The target is a DUF2442 domain-containing protein from Bacteroidota: MKFTETILDDEVKPVKVVKAELLSDFKIFLIFDDSHQQIVDFYDFLRFSKHESTRKFLNPALFQNFSIVNGNLNWNDYEMCFPIWDLYIGNIVK

The starting design is a 91-residue minibinder: SAKEELISAVKNLIEYAELYSKKRPEAFSELASFVKNKKVSKNLEKLKKEAKEIIEKYASKRRTKKTIKEMRKDLKKLLEKLKKVKDYDLN

In silico complex, binder last:
Amino acid sequence: MKFTETILDDEVKPVKVVKAELLSDFKIFLIFDDSHQQIVDFYDFLRFSKHESTRKFLNPALFQNFSIVNGNLNWNDYEMCFPIWDLYIGNIVK
Amino acid sequence: SAKEELISAVKNLIEYAELYSKKRPEAFSELASFVKNKKVSKNLEKLKKEAKEIIEKYASKRRTKKTIKEMRKDLKKLLEKLKKVKDYDLN
């Protein structure tokens, strides 16, 4: 089960984030270029991180300053970023 | 030390690439945060830059057998270079 969920055939078309909208303090609505939509909640990831440089994003003023760089979510020039597939399936859990 | 922290972060990301576990969501951010925030010696600067390039290369790629294999290869090569650096923490 988990193997089929996390590995794709080689040469599958890359996906890109084309829209990222903050819904609440730590929830982001994502639209991908294949029209796939996902809502990702980062709160548990942030609050359970053992790294201060990640937990600082519990400050909503810092968290809200994400952007789309190279078709993926990005905070402060890759200070915090996630593999695009984890965003696509919503696998952001601590 | 900074060297040991970088080695640990690289090993964690190799494990993420090798395993399909949903319990490793922070491996990418851990290495990325180190690259952004941690000052390192001159001997480690080149390898820190290589780590950033790996993050940039694979953050936007889909998880296929090919990309997993390529990411592991890049990370293991970086790890071997790191193990050969005789360096101490920054003063």

The site centres on the target's stretch from D77 to D86, where acidic residues mix with hydrophobic ones such as P83 and W85. Binder helix 2 runs along this stretch and past target F45, H51 and S53, while helix 3 reaches target N72, D77 and Y78. The following loop and the start of helix 4 meet the target's N-terminal segment. All structures and effects here are computed, and none has been confirmed by experiment. Each variant is made from the best design so far, the incumbent, and compared with it.

P25D is predicted to destabilize the complex. The proline, in helix 2, rests against target F45 and V93, whereas the aspartate variant cannot be placed reliably on the target. A likely difficulty is the cost of stripping water from a carboxylate beside two hydrophobic side chains.

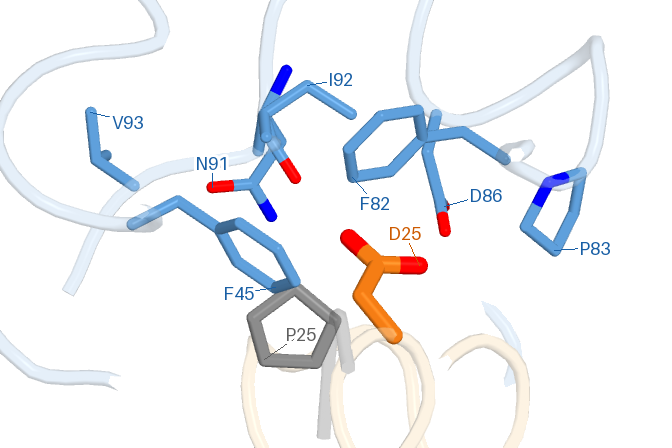
P25D near target F45, D86 and V93, with the old side chain gray, the new one orange and target residues blue. The close-ups each come from a single predicted structure, whose polar contacts are dashed; only those that persist from model to model count as bonds in the text.

E26L gives a predicted loss. This helix 2 glutamate lies against target F45, hydrogen-bonds to target S49 and forms a salt bridge with target K94. Leucine could supply the nonpolar contact but neither polar one, which may explain the result, although its modelled position is too uncertain to tell.

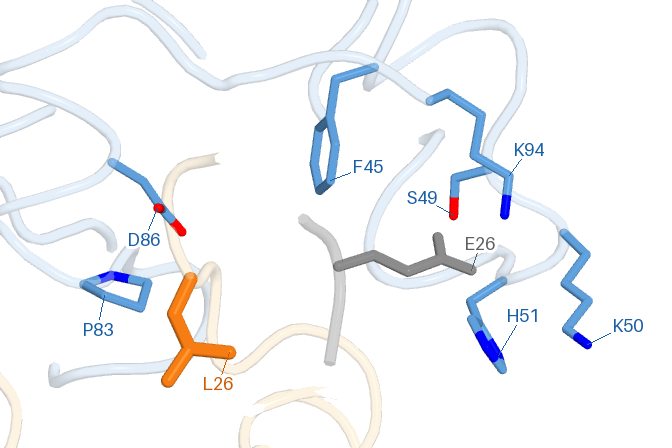
E26L laid onto the earlier design's pose, with target F45, S49 and K94.

With I55Y, predicted binding is weaker. The isoleucine in helix 3 only grazes target Y78 and C81, but light contact need not mean spare room. No dependable arrangement emerges for the tyrosine variant; perhaps the long, rigid side chain crowds the interface or disturbs the binder's own packing.

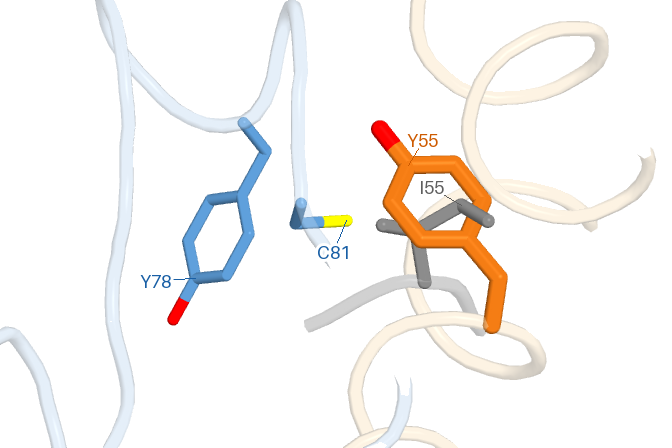
I55Y beside target Y78 and C81.

I68A leaves predicted binding about the same, and the incumbent stays. The isoleucine in helix 4 leans on target I7. Alanine keeps no consistent contact, and binder Y20 also lets go of that residue, so these two hydrophobic contacts appear to contribute little.

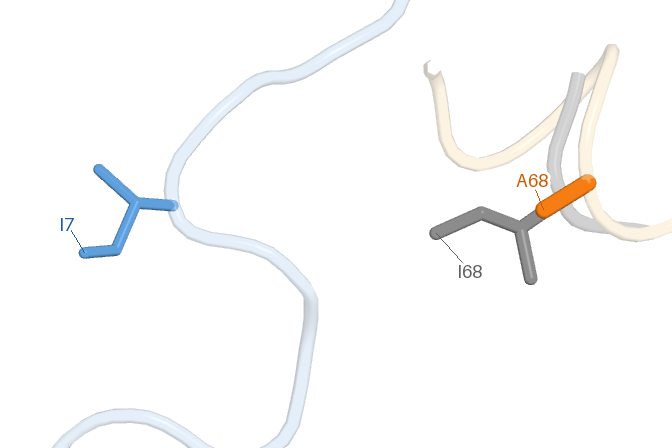
I68A next to target I7.

S60R is predicted to destabilize the complex. In the loop after helix 3, the serine hydrogen-bonds to the backbone of target N70. Such a bond suits a short side chain at close range, and arginine is plausibly too long to reproduce it, though the variant's contacts remain unresolved.

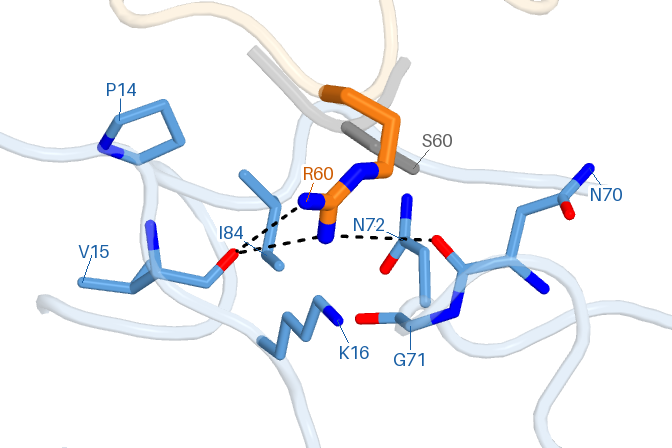
S60R with target N70, G71 and N72.

Y16F makes no appreciable difference to predicted binding and is not kept. Either ring, projecting from helix 1, sits against target P83. Removing the hydroxyl costs a hydrogen bond to target D86, while binder R63 gains packing and a salt bridge with target E5. The bond may be dispensable, or the changes may offset each other.

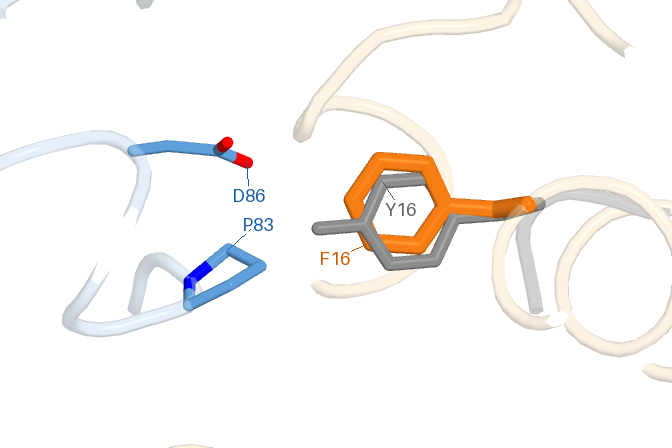
Y16F alongside target P83 and D86.

Predicted binding is weaker with E26F. The variant has no trustworthy placement, and phenylalanine cannot replace the glutamate's bonds to target S49 and K94. Since aliphatic and aromatic replacements both lose, the polar interactions probably matter more here than extra hydrophobic surface near target F45.

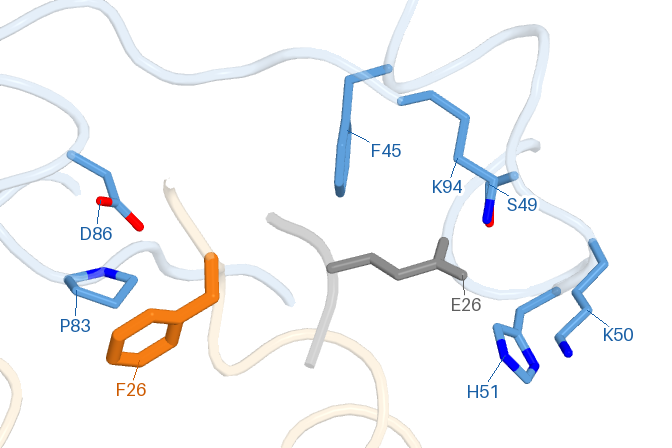
E26F laid onto the earlier design's pose, near target F45, S49 and K94.

K61W brings a predicted loss. The lysine, in the loop after helix 3, makes only glancing contact with target I84, and how the tryptophan variant docks is unclear. The contacts therefore offer no real explanation.

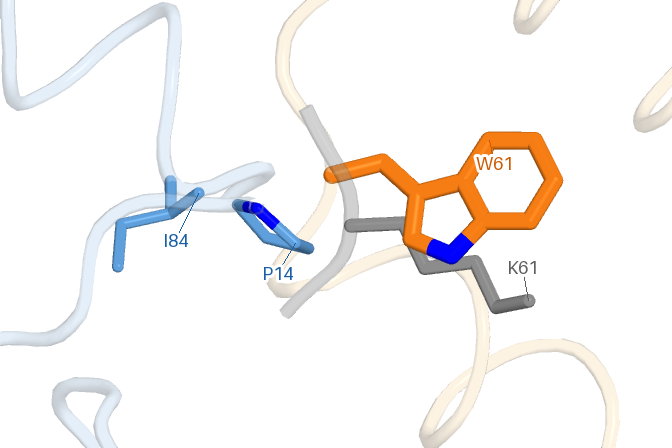
K61W with target P14 and I84.

K22G is predicted to stabilize the complex, and this variant becomes the incumbent. At the start of helix 2, lysine merely brushes target N91 and V93, and glycine is similarly peripheral to target D86 and N91. Direct contacts do not account for the gain. Losing the side chain, or gaining backbone freedom, may let the helix settle differently.

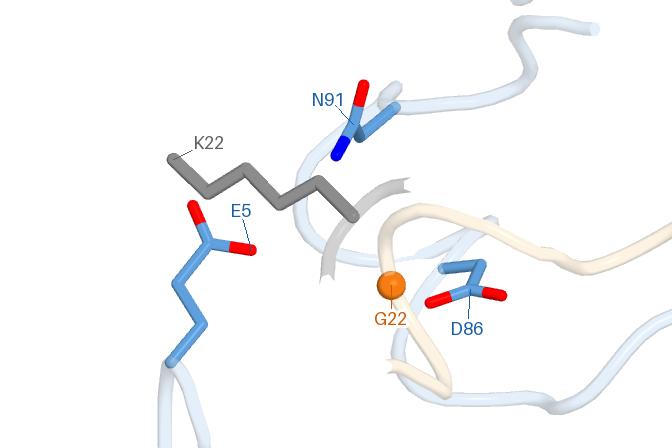
K22G, with the old binder laid onto the new pose, near target E5, D86 and N91.

P25S yields a predicted gain and is carried forward with K22G. In the incumbent, the proline now contacts target F82; serine instead hydrogen-bonds to target D86 and lies against target I92. Binder R24 gains a salt bridge to that same aspartate, and binder F28 picks up target C81 and F82. These gains apparently outweigh two losses, binder E26's packing against target F45 and binder R63's backbone bond to target L8. A neutral hydroxyl can pair with a carboxylate that would repel aspartate, which may explain the contrast with P25D, although that edit was made before G22 was present.

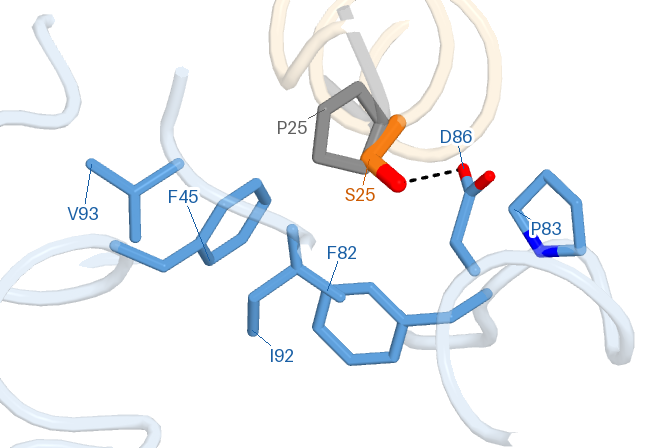
P25S among target F82, D86 and I92.

K65Y produces a large predicted loss. The lysine at the start of helix 4 only skims target I7, L8 and D10. Tyrosine packs against the first and makes hydrogen bonds through its backbone to the other two, while binder S25 adds a backbone bond to target D86. These contacts do not explain the loss, a reminder that a busier interface can be a poorer one.

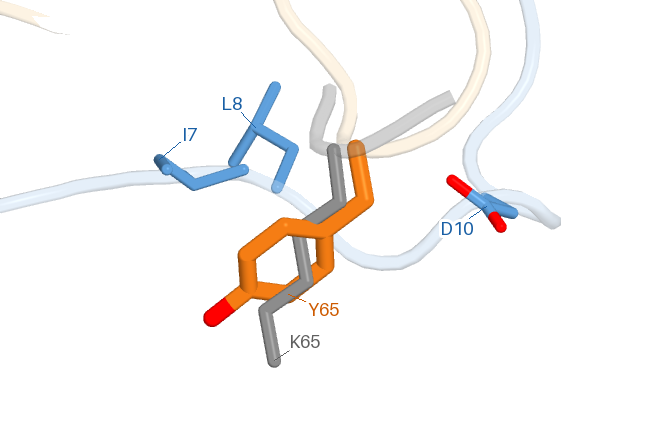
K65Y beside target I7, L8 and D10.

With G22A, predicted binding is far weaker. The glycine now sits at the fringe of target I92, V93 and K94, and adding just a methyl group leaves the complex without a well-defined arrangement. Glycine outperforms both lysine and alanine, suggesting either very little room or a backbone shape that other residues adopt poorly.

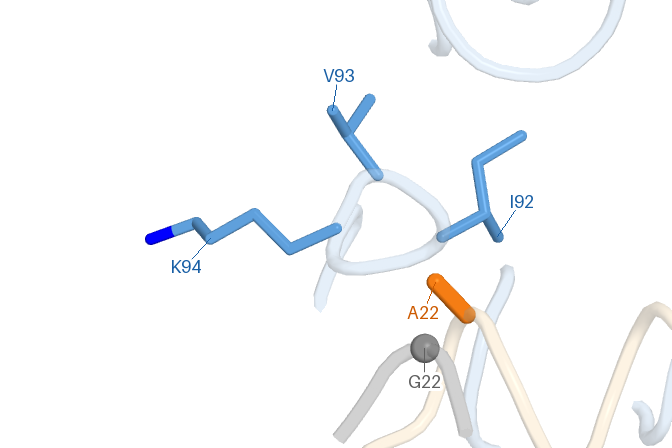
G22A near target I92, V93 and K94.

S21P is predicted to destabilize the complex. The serine, in the loop before helix 2, hardly reaches target E5, whereas proline rests on target N91. Meanwhile target F45 gains contact with binder S25 and loses it with binder S29. Proline's constrained backbone may be shifting the helix into a less favorable seat.

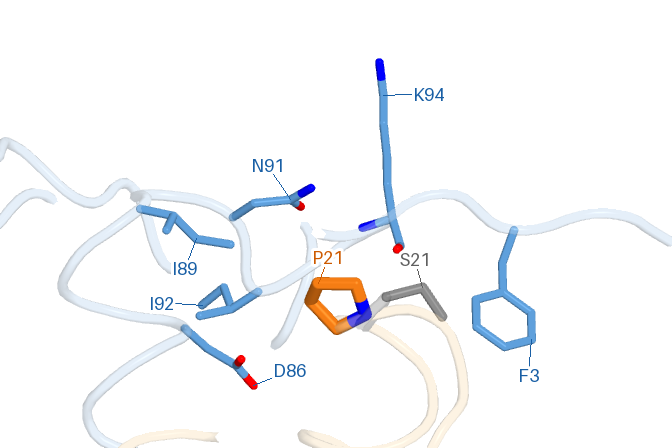
S21P with target I89, N91 and I92.

A large predicted loss follows from K52N. The helix 3 lysine forms a salt bridge with target D77, and asparagine has neither the charge nor the reach to replace it. The variant's geometry is uncertain, but the lysine may matter doubly, since it could also ease repulsion between that aspartate and nearby binder E56.

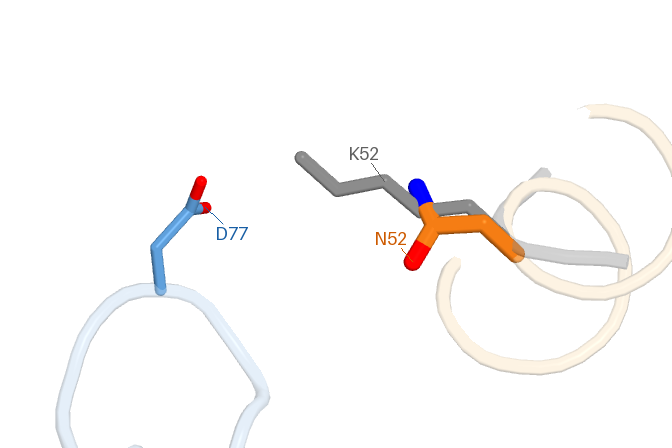
K52N and target D77.

A59S is essentially neutral for predicted binding, so alanine stays. At the end of helix 3, both residues use their backbone to hydrogen-bond to target N72 and the backbone of target I84. Serine adds a side-chain bond to target N72, and binder K23 gains contact with target K94. The new bond may simply repay the cost of taking the hydroxyl out of water.

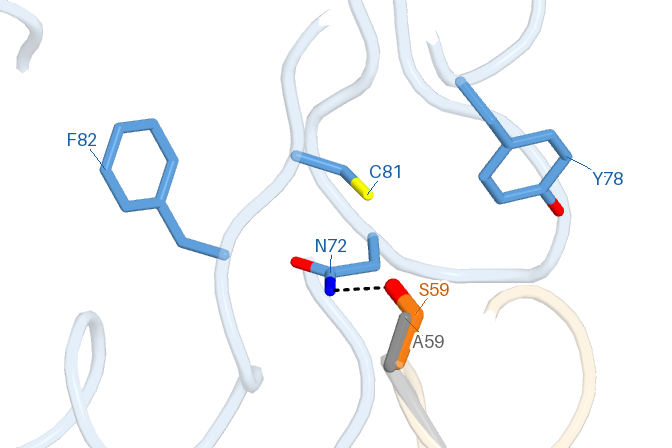
A59S near target N72, Y78 and C81.

R63M weakens predicted binding. This loop arginine lies against target W85 and forms a salt bridge with target E5. Methionine keeps the tryptophan contact and adds target P83, but the salt bridge goes, as does binder K66's packing against target D10. The extra hydrophobic contact seems a poor exchange for a positive charge beside this acidic segment.

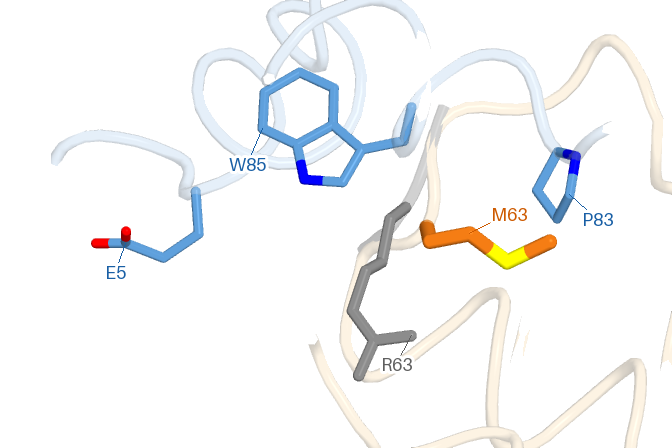
R63M with target E5, P83 and W85.

K66H comes out as a predicted loss. The helix 4 lysine packs against target D10 and hydrogen-bonds to it through the backbone, while histidine makes only marginal contact with target D10 and E11. A shorter, mostly neutral ring probably suits this acidic loop less well than a flexible cation.

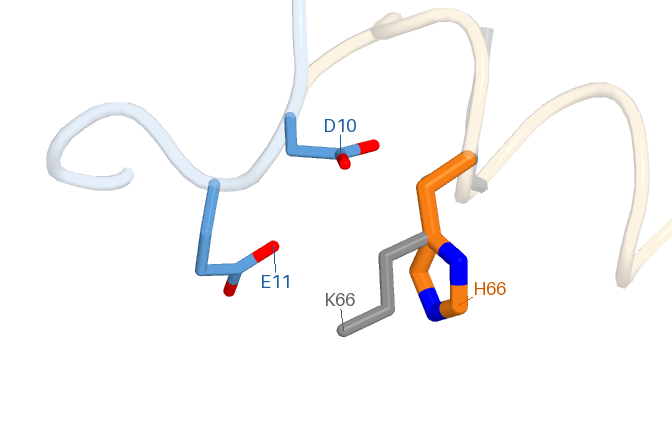
K66H beside target D10 and E11.

S29V is predicted to stabilize the complex greatly and is kept. The helix 2 serine touches target F45 and hydrogen-bonds to the backbone of target C81. Valine gives up that bond and packs against both target F45 and F82, as binder F28 loses contact with the latter. A branched hydrocarbon side chain likely fits these two aromatic rings much better than a hydroxyl does.

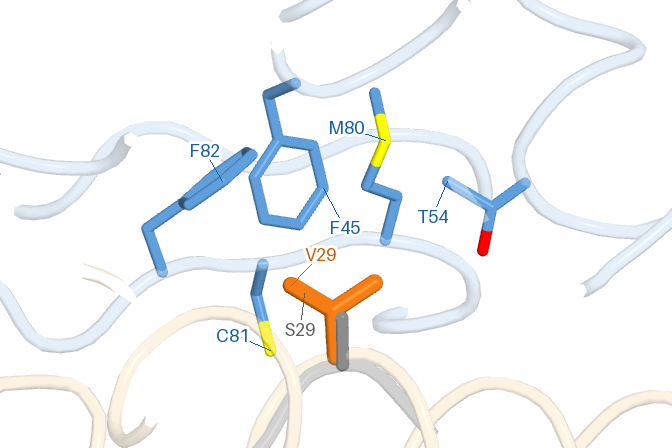
S29V among target F45, C81 and F82.

The best design overall is K22G/P25S/S29V, with a confidently modelled interface and far stronger predicted binding than the start: SAKEELISAVKNLIEYAELYSGKRSEAFVELASFVKNKKVSKNLEKLKKEAKEIIEKYASKRRTKKTIKEMRKDLKKLLEKLKKVKDYDLN

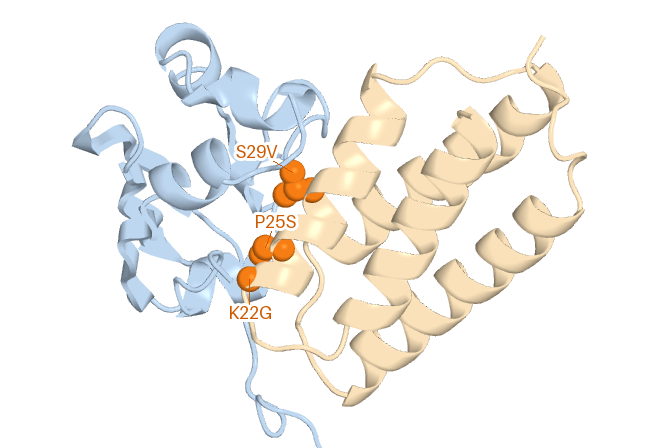
The whole final complex, with the target pale blue, the binder pale orange and the side chains changed by K22G/P25S/S29V as orange spheres.

Against this target, the predictions favor a closely fitted helix 2: glycine at binder position 22, a small neutral hydrogen-bond donor at 25 for target D86, and a compact hydrophobic residue at 29 for target F45 and F82. In the final model, binder R24 also pairs with target D86, binder F28 covers target C81 and P83, and binder E30, S33, K36 and N37 make polar contacts, though none of these positions is tested by an edit.

Elsewhere, the predictions favor keeping binder K52 opposite target D77, the basic R63, K65 and K66 near the target's acidic N-terminal segment, glutamate at 26, and serine at 60 for the backbone of target N70. Binder position 59 bonds through its backbone and accepts alanine or serine. They disfavor proline at binder position 21, aspartate at 25, hydrophobic replacements at 26, and large aromatics at 55, 61 and 65, even where the original side chain makes little contact.